# Residue replacements in a minibinder against a Moraxella PIN domain

The target is a PIN domain from Moraxella.

Target sequence: MRYLLGTHILLWALQNSPKLSKQAKDIITNPNAKDIITNPNNELWFSSASIWEVAIKLSSGKVKDDELIDPDLLHQTLLQEDYQELTINGTHSSEVGRLPFIHKDPFDRMLIAQAKTERFILMTADDKIKQYDDVTILMI

Starting binder sequence: MSEREEKFMKNQAKLLRRLFERDAERKGIPLTEENFKKFIKRFGKENAGRLSPLTRELIEEILQ

All structures and outcomes here are model predictions, not experimental measurements.

## Arginine 18 to histidine, leucine 19 to lysine

How do these neighboring replacements in the binder's first helix fare?

Predicted affinity decreases, and the parent sequence stays. Arg18 forms a salt bridge with target Glu81 and hydrogen-bonds to the target backbone, while Leu19 packs against target Leu73, Thr77 and Gln80. The mutant cannot be placed reliably, but shortening one side chain and charging the other could disrupt both roles.

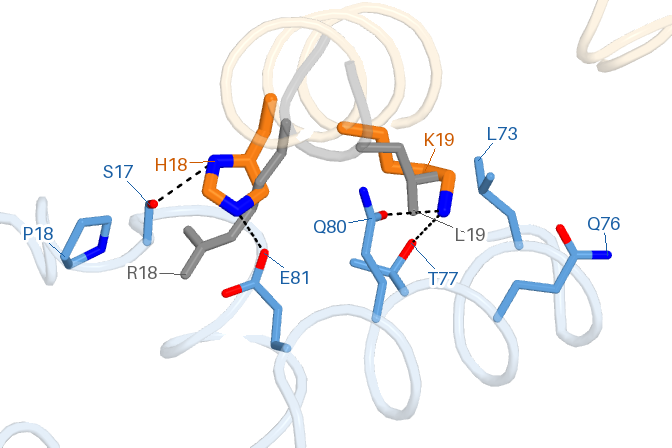
Arginine 18 to histidine and leucine 19 to lysine near target Leu73 and Glu81, with old side chains gray, new ones orange and target residues blue. In every panel, a dashed line is a polar contact in that particular model; the text goes by what most predictions agree on, which may be fewer bonds.

## Arginine 4 to glutamate, arginine 26 to asparagine

What follows from removing two positive charges from helix 1?

The mutant ranks about the same and is not kept. Glu4 retains the arginine's contact with target Leu68 but loses Gly61, and Asn26 gives up the hydrogen bonds to target Gln80. These outlying contacts seem dispensable here.

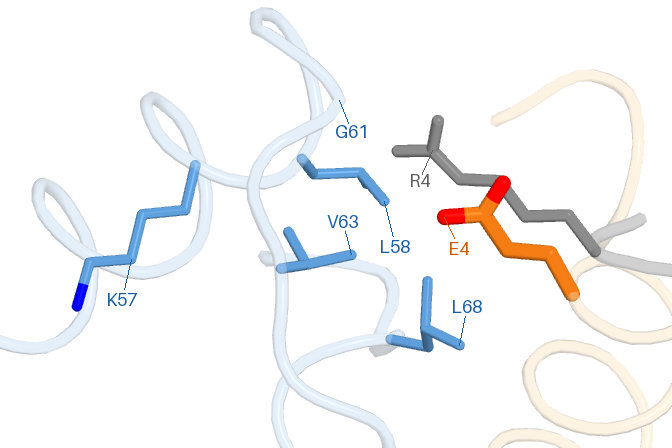
Arginine 4 to glutamate beside target Gly61 and Leu68.

## Leucine 16 to phenylalanine, leucine 19 to phenylalanine

How do two aromatic rings in helix 1 compare?

They underperform in silico and are dropped. Both leucines rest on target Leu73. The rings may crowd it, though the mutant's pose is too uncertain to tell.

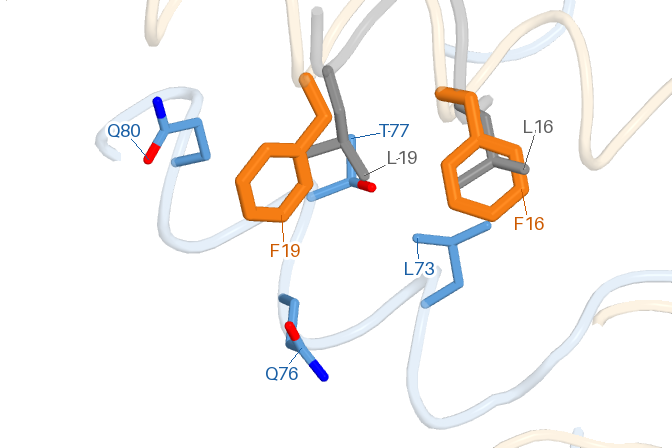
Leucines 16 and 19 to phenylalanine near target Leu73 and Thr77.

## Leucine 15 to isoleucine, arginine 50 to phenylalanine

What does this pair, in helices 1 and 2, do?

Computed binding goes down, so the parent sequence remains. Leu15 lies against target Ile69 and Leu73, while Arg50 only grazes target Asp72 and Gln76. Isoleucine's earlier branching might fit poorly, but no dependable pose emerges and either replacement could be responsible.

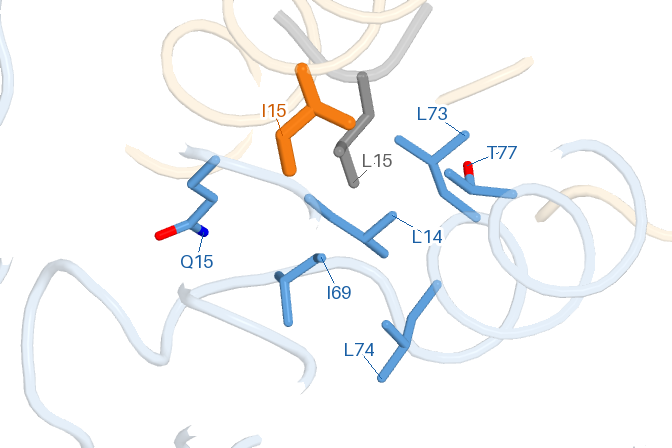
Leucine 15 to isoleucine near target Ile69 and Leu73.

## Arginine 4 to tyrosine, leucine 15 to asparagine

Where do an aromatic and a small polar residue in helix 1 leave the design?

Predicted affinity is essentially unchanged, and neither is adopted. Asn15 keeps target Ile69 but loses Leu73. Tyr4 trades contact with target Gly61 for a hydrogen bond to the Leu58 backbone, so gains may offset losses.

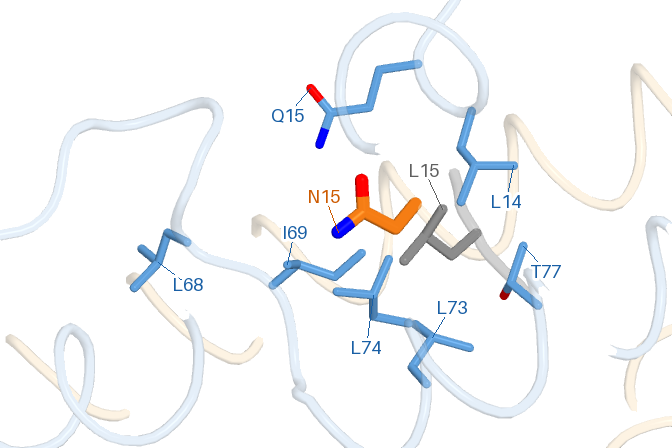
Leucine 15 to asparagine near target Ile69 and Leu73.

## Leucine 16 to isoleucine, leucine 51 to lysine

How does the binder respond to these helix 1 and loop replacements?

It ranks worse, leaving the parent sequence in place. Leu16 contacts target Leu73, and Leu51 merely brushes target Asp70. Altered packing is plausible, but the mutant has no trustworthy pose to show it.

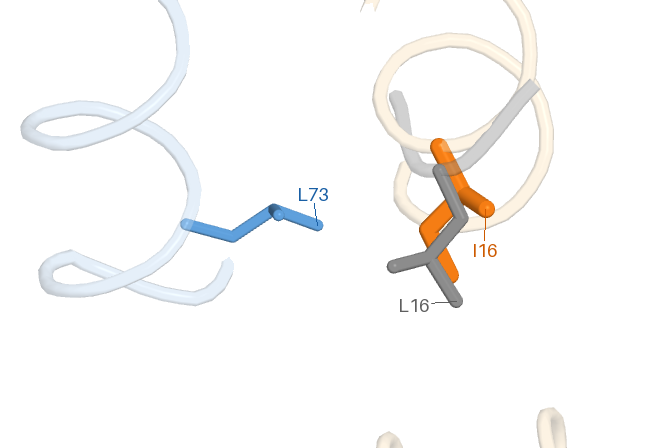
Leucine 16 to isoleucine beside target Leu73.

## Phenylalanine 8 to tyrosine, lysine 14 to isoleucine

What comes of adding a hydroxyl and removing a charge in helix 1?

Predicted affinity increases, and this mutant becomes the parent sequence. Tyr8 sits against target Leu58, Leu68, Ile69 and Asp70, a largely hydrophobic patch suited to a ring, just as phenylalanine does. Position 14 hardly reaches the target either way, so the contacts do not explain the gain.

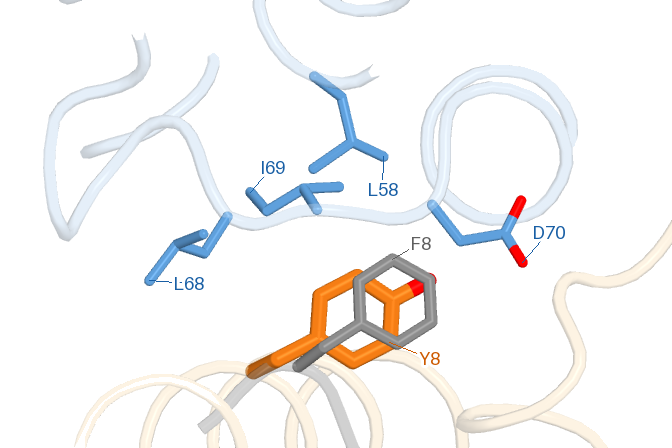
Phenylalanine 8 to tyrosine among target Leu58, Leu68, Ile69 and Asp70.

## Tyrosine 8 to phenylalanine, leucine 19 to glutamine

What if helix 1 regains its original ring and acquires an amide?

Computed binding holds level, and the parent sequence stays. Phe8 preserves the ring's contacts. Gln19 loses target Leu73 but hydrogen-bonds to Thr77 and, through its backbone, Gln80, perhaps exchanging hydrophobic packing for comparable polar bonding.

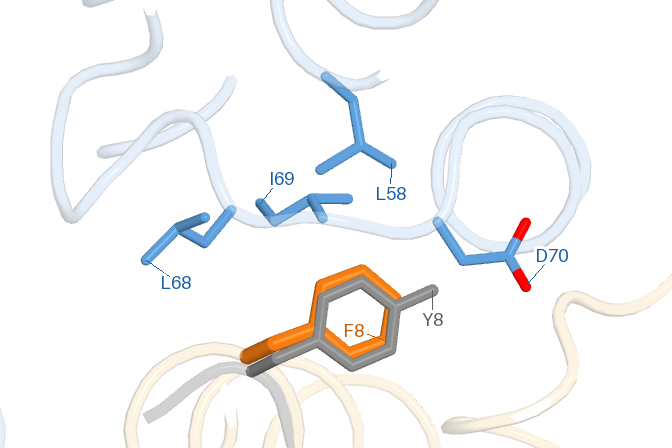
Tyrosine 8 to phenylalanine among target Leu58, Leu68, Ile69 and Asp70.

## Leucine 16 to tyrosine, arginine 18 to proline

How do these two ring-bearing residues fare in helix 1?

Predicted affinity decreases sharply, and the mutant is discarded with its pose unresolved. Proline cannot reproduce Arg18's salt bridge to target Glu81 and tends to break helices. Tyrosine may also be too bulky where Leu16 meets target Leu73.

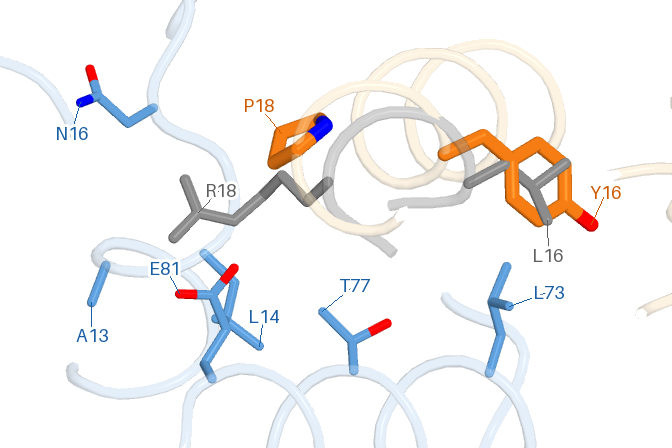
Arginine 18 to proline and leucine 16 to tyrosine, laid onto the earlier design's pose near target Leu14, Leu73 and Glu81.

## Lysine 10 to glutamate, serine 52 to lysine

What happens when charges change in helix 1 and the loop after helix 2?

Computed binding goes up substantially, and both replacements are carried forward. Lys52 loses serine's side-chain hydrogen bond to target Asp70 but keeps the backbone one and packs against Leu58 and Asp70. Glu10 lacks Lys10's contact with target Lys19. Added packing near an acidic residue and relief of repulsion between lysines could each contribute.

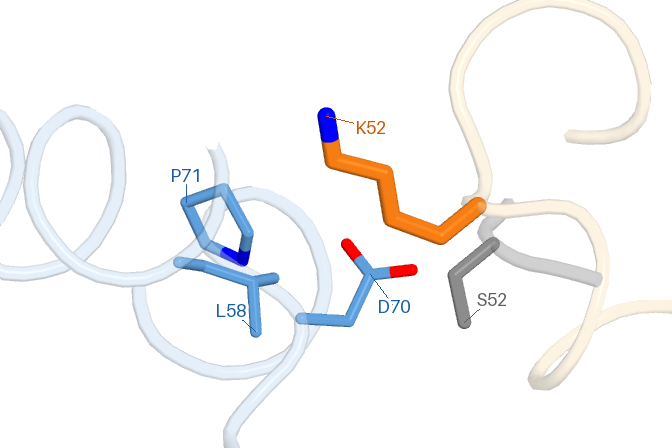
Serine 52 to lysine near target Leu58, Asp70 and Pro71.

## Arginine 22 to leucine, phenylalanine 43 to glutamine

What results from making helix 1 less polar and helix 2 more so?

The mutant underperforms in silico and is set aside. Leu22 still touches target Gln80 and Glu81 but cannot form the salt bridge. Gln43 loses the ring's packing on target Leu73 and scarcely reaches Gln76. Either loss may matter.

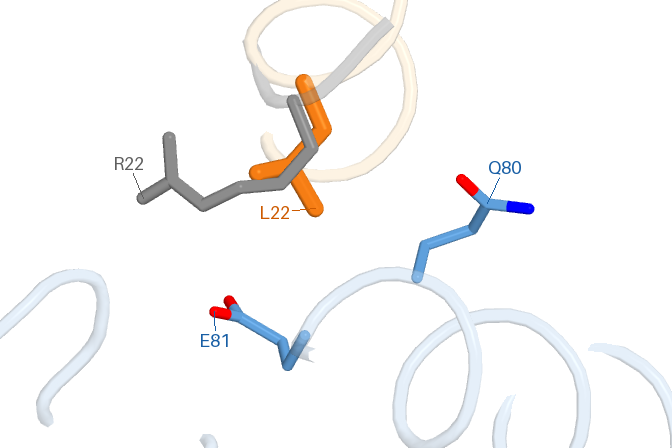
Arginine 22 to leucine beside target Gln80 and Glu81.

## Glutamine 12 to asparagine

How does a shorter amide in helix 1 compare?

It ranks better and joins the parent sequence. Asn12 keeps the hydrogen bonds to the backbone of target Leu68 and Asp70, and the packing on Ile69 and Leu73. Binder Lys52 now also reaches target Pro71. A less flexible side chain may make the same bonds at lower cost.

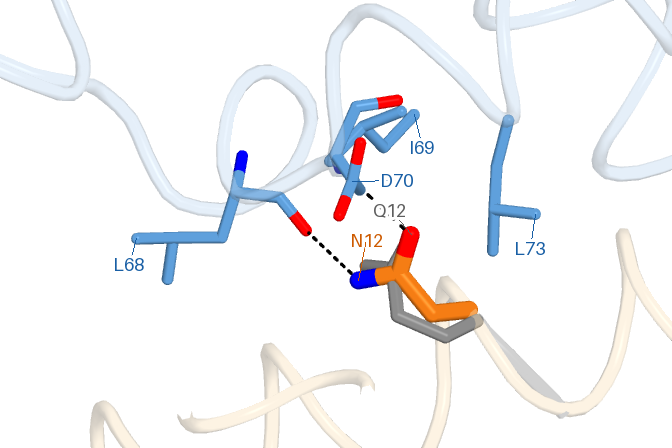
Glutamine 12 to asparagine near target Leu68, Ile69, Asp70 and Leu73.

## Asparagine 12 to leucine, asparagine 47 to tyrosine

What is the effect of replacing amides in helices 1 and 2?

Computed binding goes down steeply, and the parent sequence stands. Tyr47 retains the hydrogen bond to target Gln76. Leu12 touches target Asp70 and Leu73 but cannot make the amide's bonds to the target backbone, the likelier cause, although it is not isolated.

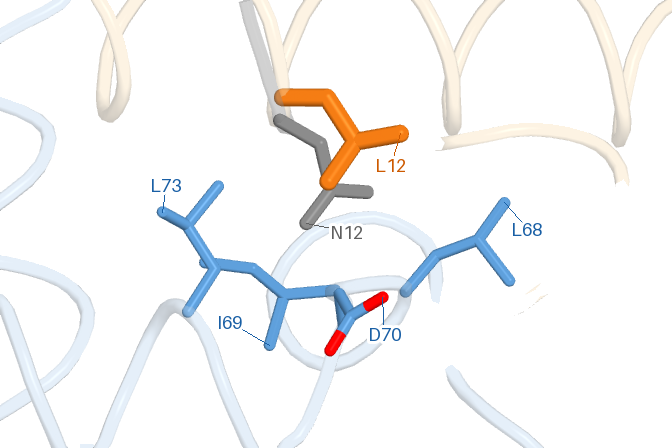
Asparagine 12 to leucine near target Leu68, Asp70 and Leu73.

## Asparagine 11 to leucine, asparagine 12 to tyrosine

How do these adjacent helix 1 replacements rank?

They rank far worse and are not retained. Together the asparagines hydrogen-bond to the backbone of target Asp65, Leu68 and Asp70. The mutant's placement is unreliable, but that stretch probably needs compact polar partners.

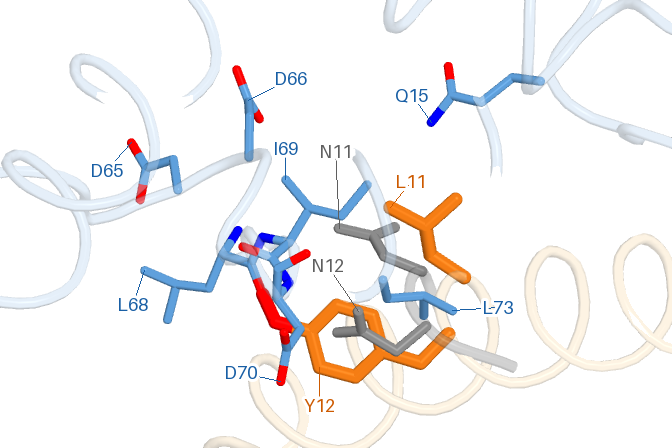
Asparagine 11 to leucine and asparagine 12 to tyrosine near target Asp65, Leu68 and Asp70.

## Leucine 15 to arginine

What does a positive charge midway along helix 1 do?

Predicted affinity decreases greatly, so leucine stays. Arg15 contacts target Ile69 and Leu73 in place of Leu14 and Leu73, and binder Arg18 also loses its packing on target Leu14. This hydrophobic site seems to resist a long, charged side chain, although neutral asparagine is tolerated in an earlier pair.

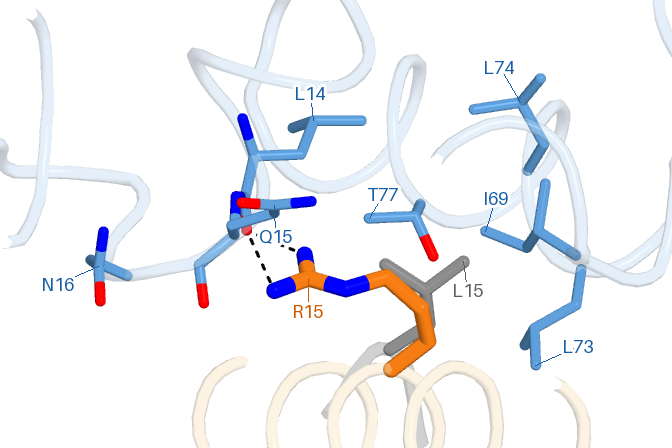
Leucine 15 to arginine among target Leu14, Ile69 and Leu73.

## Arginine 26 to glutamine, lysine 52 to tryptophan

How does neutralizing these helix 1 and loop positions turn out?

The mutant underperforms in silico and is not adopted. Gln26 still hydrogen-bonds to target Gln80 but loses the bond to its backbone and the Asp82 salt bridge. Trp52 keeps lysine's contacts and adds target Ser59. Lost positive charge near acidic residues may outweigh the extra packing.

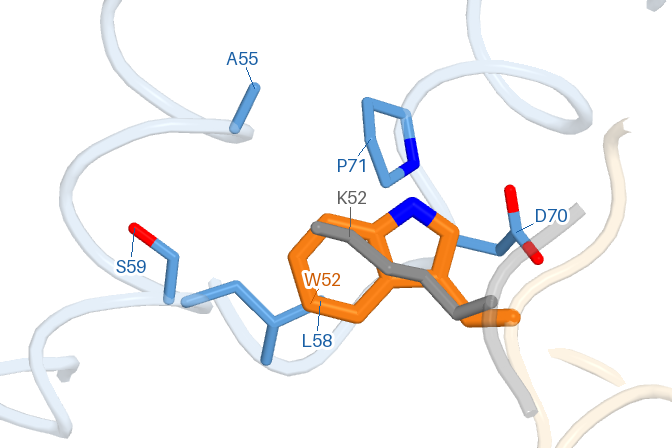
Lysine 52 to tryptophan near target Leu58, Ser59, Asp70 and Pro71.

## Threonine 55 to asparagine

What follows from exchanging a hydroxyl for an amide in helix 3?

Computed binding goes down markedly, and threonine remains. Asn55 still touches and hydrogen-bonds to target Asp70. However, binder Asn12 loses its bond to the target Leu68 backbone, and binder Lys52 its packing on target Asp70 and Pro71, suggesting that threonine's shape keeps this cluster aligned.

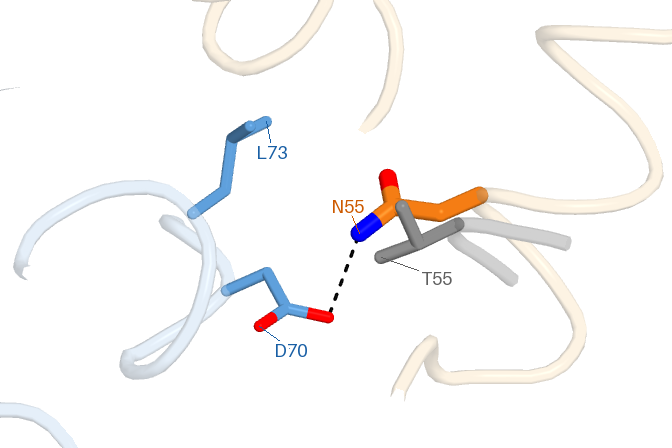
Threonine 55 to asparagine near target Asp70 and Leu73.

## The resulting binder and the target's preferences

The best design overall has this sequence: MSEREEKYMENNAILLRRLFERDAERKGIPLTEENFKKFIKRFGKENAGRLKPLTRELIEEILQ

It carries Tyr8, Glu10, Asn12, Ile14 and Lys52, ranks far better than the start, and has a confidently predicted interface.

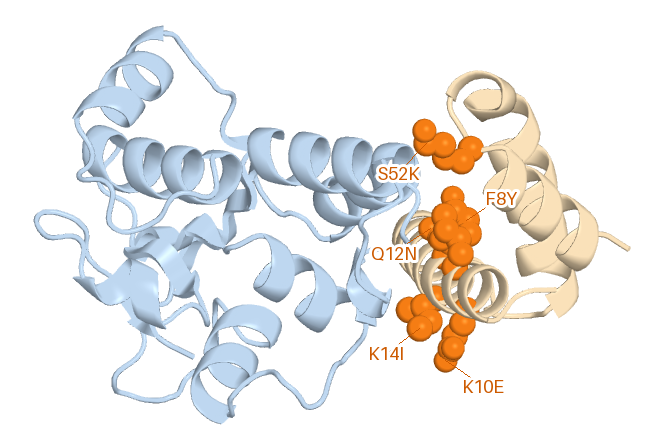
The final complex, with the target pale blue, the binder pale orange and side chains that differ from the start as orange spheres.

The predictions favor a binder that covers the target's hydrophobic surface and bonds to the polar groups around it. An aromatic ring at binder position 8 suits target Leu58, Leu68 and Ile69, while Leu15, Leu16, Leu19 and Phe43 gather around target Leu73. Small amides at binder positions 11 and 12 engage the target backbone, and Lys52 and Thr55 meet target Asp70. Binder arginines 18, 22 and 26 complement target Glu81 and Asp82. Binder position 4 appears permissive, and glutamine seems acceptable at 19.

The predictions disfavor arginine at binder position 15 and asparagine at 55. Less certainly, because the evidence comes from paired replacements, they also disfavor hydrophobic or bulky residues at 11 and 12, larger rings at 16 and 19, proline within helix 1, and loss of the salt bridges to target Glu81.